The site addressed here asked a binder to cover nonpolar side chains while accommodating the lysines, arginine, carboxylates and neutral polar groups interspersed among them. This largely helical surface belongs to the methenyltetrahydrofolate cyclohydrolase/5,10-methylenetetrahydrofolate dehydrogenase (NADP+) of Bacillales. All structures and outcomes below were predicted by a model rather than measured, and real binding may differ.

Target sequence: MLFLIRATVHQQNLSNEELWTLWENEITIAKKAMESGKIISAYKVAGSKEVVLIYQADSHDELDRVFTAQLPLADYLTINEMTPIRPYLDFAEDVINRWGKKHNKNN

Starting design, a 78-residue minibinder: STLLEELKDRIRRFARRSGNISEETIEIMVEFVEESLGPPNPSDSDFAAVDGFLSMYYSDFSDEEVDEIKALLRRIRQ

Predicted starting complex, target first:
Amino acid sequence: MLFLIRATVHQQNLSNEELWTLWENEITIAKKAMESGKIISAYKVAGSKEVVLIYQADSHDELDRVFTAQLPLADYLTINEMTPIRPYLDFAEDVINRWGKKHNKNN
Amino acid sequence: STLLEELKDRIRRFARRSGNISEETIEIMVEFVEESLGPPNPSDSDFAAVDGFLSMYYSDFSDEEVDEIKALLRRIRQ
Repeated sequence: MLFLIRATVHQQNLSNEELWTLWENEITIAKKAMESGKIISAYKVAGSKEVVLIYQADSHDELDRVFTAQLPLADYLTINEMTPIRPYLDFAEDVINRWGKKHNKNN
Repeated sequence: STLLEELKDRIRRFARRSGNISEETIEIMVEFVEESLGPPNPSDSDFAAVDGFLSMYYSDFSDEEVDEIKALLRRIRQ
């Protein structure tokens, strides 16, 4: 299942060095997740401490575990958006085929 | 270390048993464990990074298999 995730990183009581150290650890994880296909794409919002990514999750429990508890920045994140999405061309095919209810009458 | 090799072998076995994790992904998991924990005196951040990445796949493992992975991580950390 694909999810559009928009998150804000909050510095809170961290020093600048503490924030960048935690974020560096999170970047290490994100690179491996991109190699393995858990992160499809990821973007840093220029000029703010926001990130936007497309994440491949197998359950809601995984989303909670990863983004609430397990990531280095988990205690410093607000999840602004977690929206279920699907590939547009899969939707397009379903529309063309009416979700398998259309049949060809030319034959 | 012997414990590190045991952890890598358990990850391979559990991931293969699941049937949902490609061999390429298993190699990425094992490589990350080696890169992070193989150097001498791995930091608390190194252990957290390994657990953080592997946690993206814990749904593919049984609760017992996850507990075994976490137990090995604790033993290596000591």

Binder helix 3 supplied most of the starting interface. Its S45 hydrogen-bonded to target N25, A49 rested on target I29, and F53 covered target K32, A33 and S36. Further along, M56 lay among target A33, K38, Y55 and V66, Y57 met target S36 and K38, and S55, Y58 and S59 gathered around target R65. From helix 2, I28 and F32 lay against the target stretch from T28 to S36, and binder E35 formed a salt bridge with target K32. Each change was made to the best binder so far, termed the working design.

## Trial 1: S55G

The change modeled was S55G, in helix 3, and it appeared to leave binding essentially unaffected. Glycine retained the backbone hydrogen bond to target R65 but gave up serine's packing against target R65 and Q70. Binder Y58 and S59 also lost their contacts with that arginine. The contacts did not explain why these losses cost so little. S55 was retained.

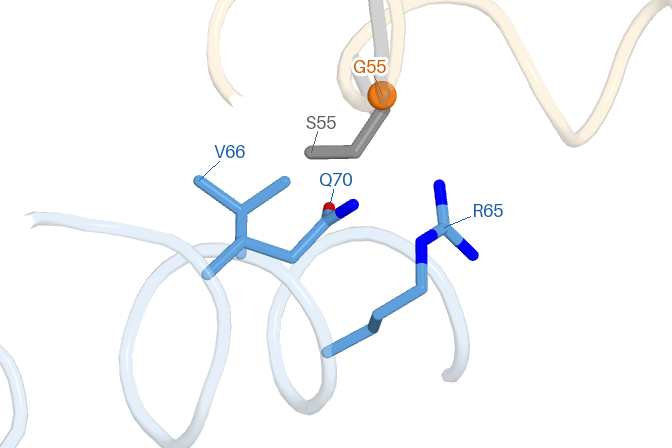
Binder change S55G with target R65, V66 and Q70; close-ups show the old side chain in gray, the new one in orange and target residues in blue. Throughout, dashed lines are the polar contacts of just the one model drawn; the text follows the consensus of the predictions, so the two can differ.

## Trial 2: T2S

T2S was tried, and binding held steady, according to the model. Neither threonine nor serine made a persistent target contact from this position in helix 1, so the deleted methyl group presumably had no role at the interface. The change was not kept.

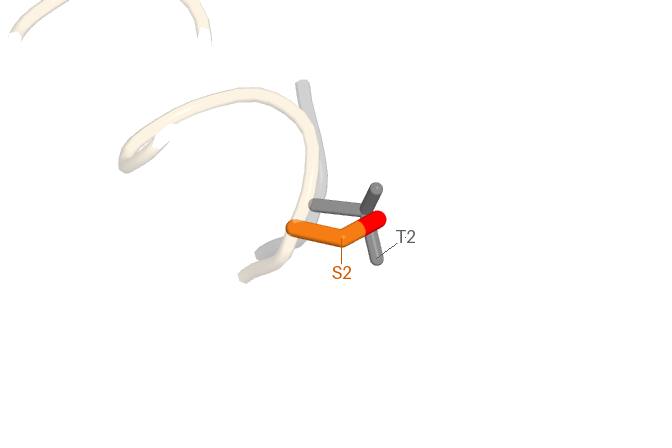
Binder change T2S, with no target residue near enough to be drawn.

## Trial 3: Y57D

The Y57D variant's predicted engagement with the target faded sharply. The helix 3 tyrosine had hydrogen-bonded to target S36 and lain against target K38, whereas the aspartate variant could not be placed reliably on the target. Although a carboxylate can pair with lysine, aspartate probably lacked the reach and nonpolar surface to replace the phenol. Y57 was retained.

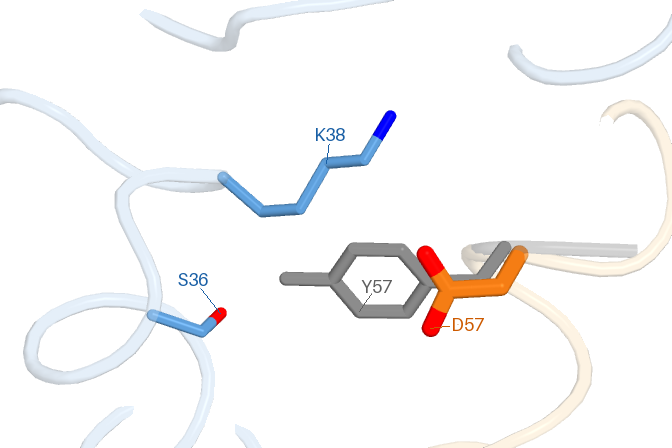
Y57D superimposed on the working design's pose, with target S36 and K38.

## Trial 4: Y58F

Applied to the working design, Y58F was computed to be binding-neutral. Phenylalanine leaned on target R65 from helix 3 as tyrosine had, suggesting that this contact came from the ring and did not need the hydroxyl. The working design stayed as it was.

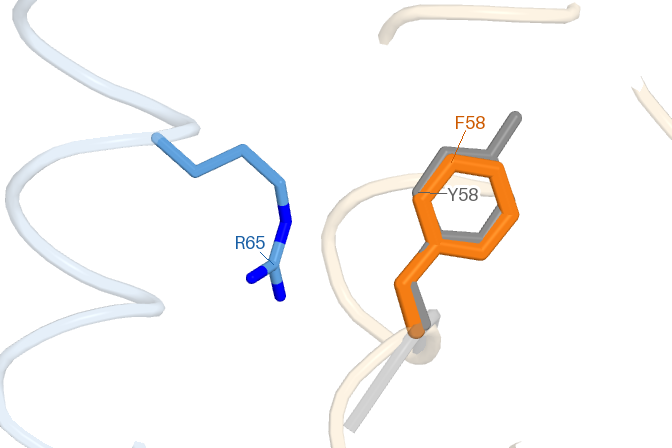
Binder change Y58F beside target R65.

## Trial 5: M56W

In the modeled complex, M56W was a strongly affinity-reducing change. Methionine had nestled among target A33, K38, Y55 and V66, with a backbone hydrogen bond to K38. With tryptophan, no dependable binding arrangement emerged. A flexible thioether side chain can follow an irregular nonpolar surface, and the rigid indole was probably too large for the same space. The change was discarded.

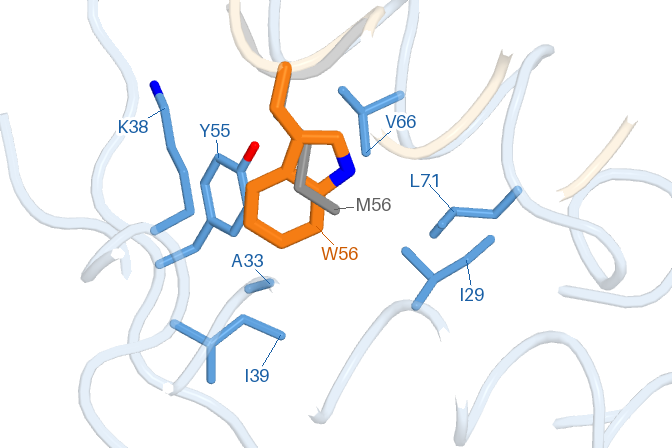
M56W overlaid on the working design's pose, with target I29, A33, K38, I39, Y55, V66 and L71.

## Trial 6: A49N

Variant A49N was predicted to be strongly affinity-enhancing. Alanine at this helix 3 position had packed only against target I29. Asparagine preserved that contact and also reached target N25, both resting against it and forming a hydrogen bond. Side-chain amides can donate and accept hydrogen bonds, and gaining such a partner without sacrificing packing plausibly accounted for the improvement. A49N was carried forward into the working design.

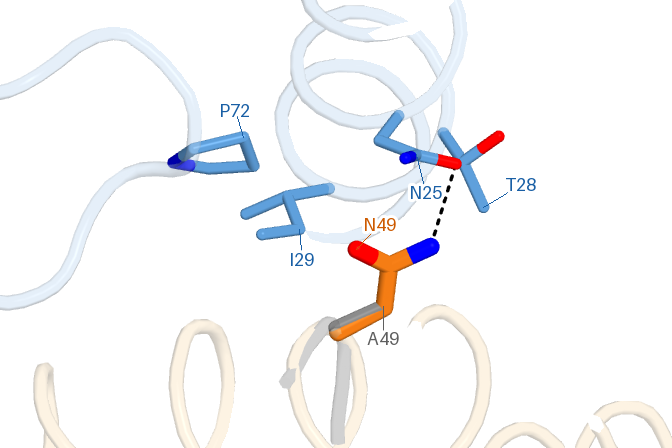
Binder change A49N with target N25, T28, I29 and P72.

## Trial 7: Y57F

Modeled on the new working design, Y57F appeared to impair binding. The ring still lay against target K38, but the hydrogen bond to target S36 disappeared with the hydroxyl. Unlike the hydroxyl of binder Y58, this one had a partner on the target and seemed to contribute. Tyrosine was kept.

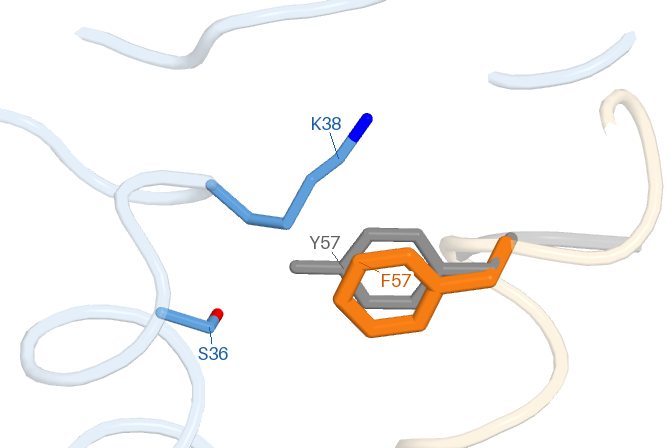
Binder change Y57F near target S36 and K38.

## Trial 8: S59D

When S59D was tried, predicted binding remained about level. The binder's serine had hydrogen-bonded to target R65. Aspartate formed a salt bridge with that arginine and a hydrogen bond to the target's own S59, but also brought its negative charge close to target E62. Attraction and repulsion may have offset each other on this patch of mixed charge. The change was not adopted.

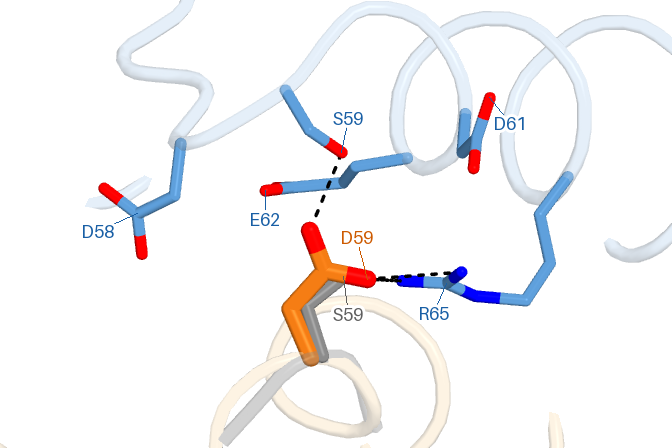
Binder change S59D with target D58, S59, D61, E62 and R65.

## Trial 9: N20R

The N20R variant's engagement with the target was expected to remain steady. Asparagine in this binder loop had no lasting target contact, and arginine gained none despite its length and positive charge. N20 stayed in the working design.

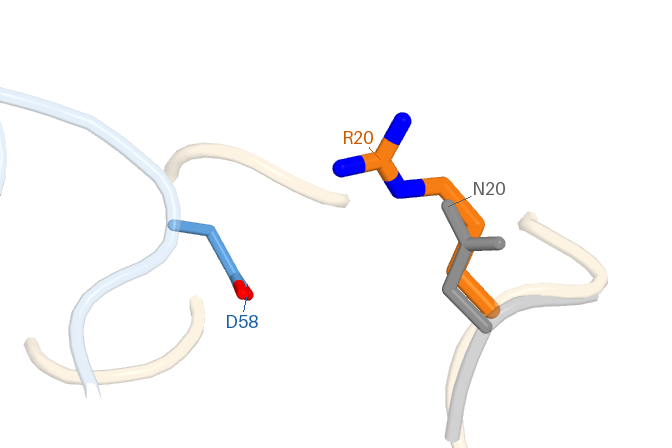
Binder change N20R with target D58.

## Trial 10: I28V

Introduced into the working design, I28V was neutral for predicted binding. Both side chains packed from helix 2 against target E35 and S36. Valine is one carbon smaller but likewise branched and nonpolar, which apparently sufficed here. Isoleucine was retained.

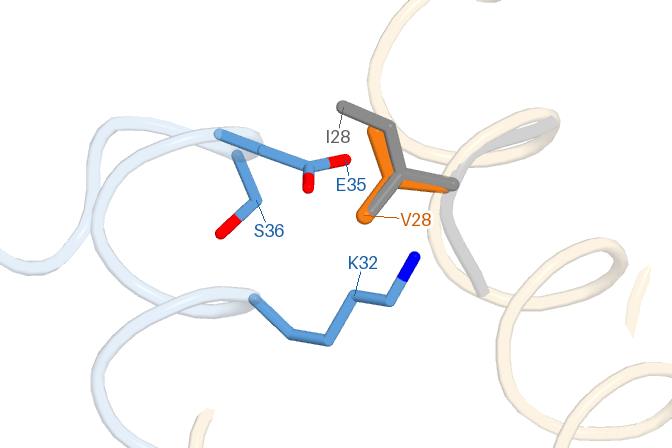
Binder change I28V with target K32, E35 and S36.

## Trial 11: D51Y

For the computed complex, D51Y was an affinity-reducing change. Aspartate only grazed target Q70, and the larger tyrosine did no more. Elsewhere on helix 3, the hydrogen bonds from binder N49 to target N25 and from binder S59 to target R65 were lost. The change may therefore have disturbed the seating of the helix while adding no useful contact of its own. It was rejected.

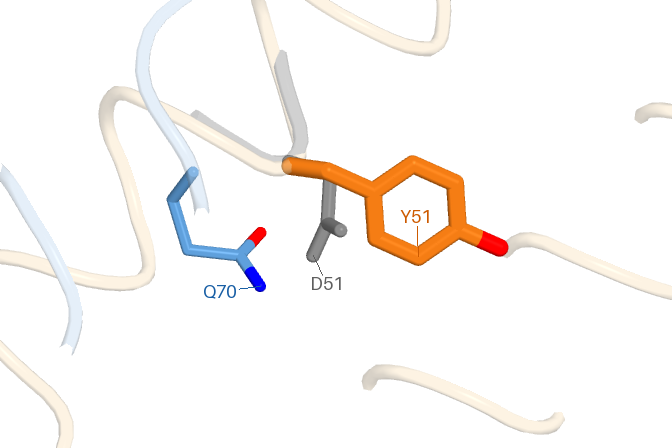
Binder change D51Y near target Q70.

## Trial 12: T25A

Variant T25A was predicted to be affinity-preserving. Threonine and alanine each made only glancing contact with target S36 from helix 2. New packing appeared between binder I28 and target K32 and between binder F53 and target I29, but these additions brought no clear advantage. The change was not carried forward.

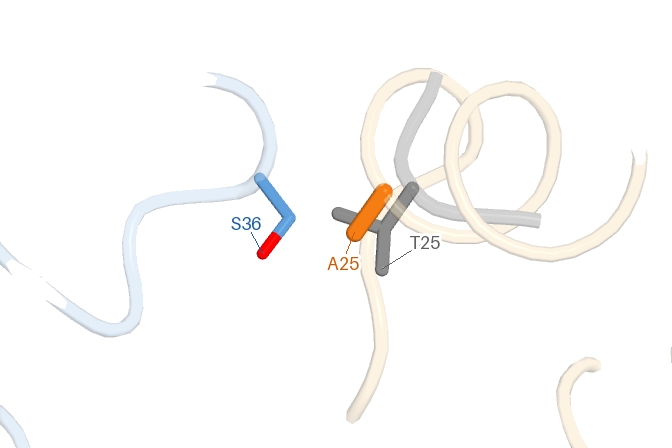
Binder change T25A near target S36.

## Trial 13: Y57E

The change modeled here was Y57E, and it appeared to impair binding severely. In place of tyrosine's contacts with target S36 and K38, the model found no well-defined way for the binder to sit. Glutamate's extra methylene thus did not remedy the loss seen with aspartate, consistent with a need for the ring and its hydroxyl that a charge complementary to lysine could not meet. The change was discarded.

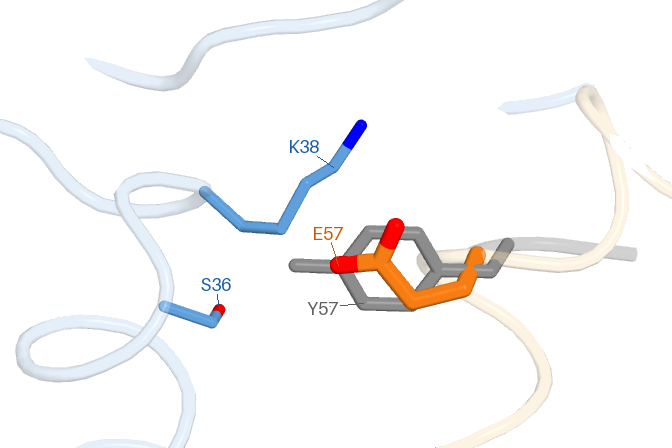
Y57E superimposed on the working design's pose, with target S36 and K38.

## Trial 14: Y57R

Y57R was tried, and binding dropped steeply, according to the model. Arginine still lay along target K38 and hydrogen-bonded to the backbone of target S36, but it placed a positive charge beside the lysine. Binder F53 lost its packing against target S36, and binder N49 and S59 lost their hydrogen bonds to target N25 and R65, respectively. Repulsion or a poorer fit may have unsettled much of helix 3. Y57 was again retained.

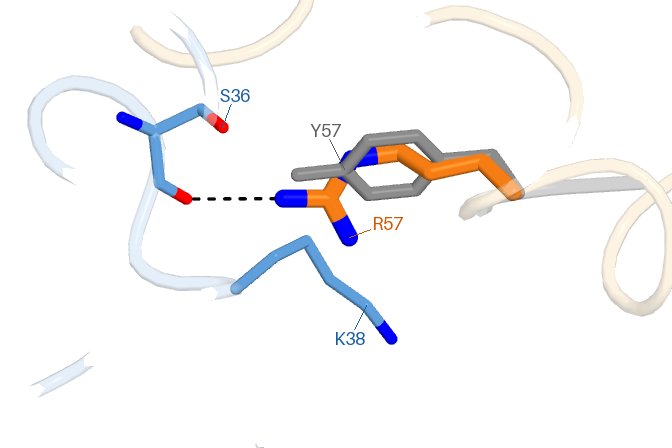
Binder change Y57R with target S36 and K38.

## Trial 15: G52D

The G52D variant's computed engagement with the target weakened greatly. Glycine in helix 3 had only brushed target I29 and Q70, and with aspartate the binder's placement became uncertain. A carboxylate here would probably have been crowded against the target and partly stripped of water without a compensating charge. The change was not kept.

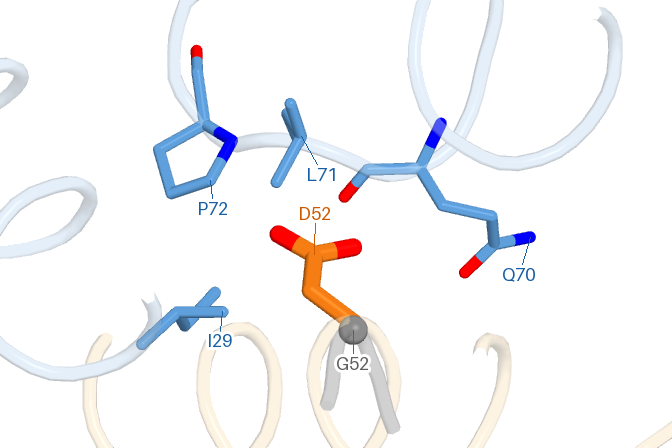
G52D overlaid on the working design's pose, with target I29, Q70, L71 and P72.

## Trial 16: G52A

Applied to the working design, G52A favored binding in the prediction. Where glycine had made marginal contact with target I29 and Q70, alanine packed against Q70. Its methyl group plausibly filled a small gap without the bulk or charge of aspartate, and alanine's greater helix propensity may also have helped. G52A was carried forward.

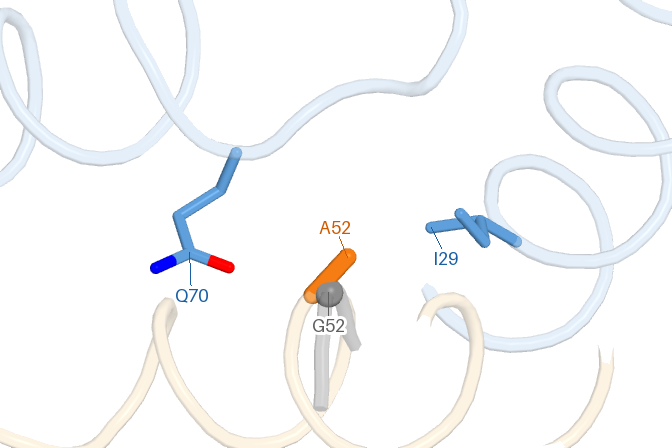
Binder change G52A with target I29 and Q70.

## Final design and preferences of the site

The best design overall combined A49N and G52A. Its predicted binding was far better than that of the starting design, and its interface was modeled with confidence.

Final sequence: STLLEELKDRIRRFARRSGNISEETIEIMVEFVEESLGPPNPSDSDFANVDAFLSMYYSDFSDEEVDEIKALLRRIRQ

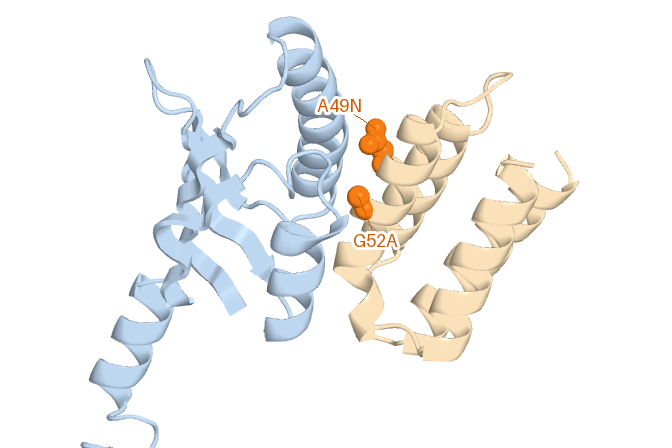
The whole final complex, with the target in pale blue, the binder in pale orange and side chains differing from the start as orange spheres.

The predictions favored an interface carried by binder helix 3. They preferred a flexible, nonpolar methionine at position 56, among target A33, K38, Y55 and V66, and a tyrosine at 57, offering a ring to target K38 and a hydroxyl to target S36. At position 49 they favored an amide that reached target N25 while still covering I29, and at 52 a methyl group against target Q70. Binder F32 and F53 supplied further aromatic packing, S45 hydrogen-bonded to target N25, and binder E31 and E35 formed salt bridges with target K32, although none of these positions was varied.

The predictions disfavored tryptophan at binder position 56, aspartate at 52 and tyrosine at 51. At 57 they penalized removal of the hydroxyl and, more heavily, charged replacements of either sign. The changes tried at binder positions 55, 58 and 59 around target R65, the smaller side chains at 25 and 28, and the changes at noncontacting positions 2 and 20 made little difference. Overall, the modeled site rewarded modest, uncharged additions that reached a nearby target residue while leaving the M56 and Y57 contacts intact.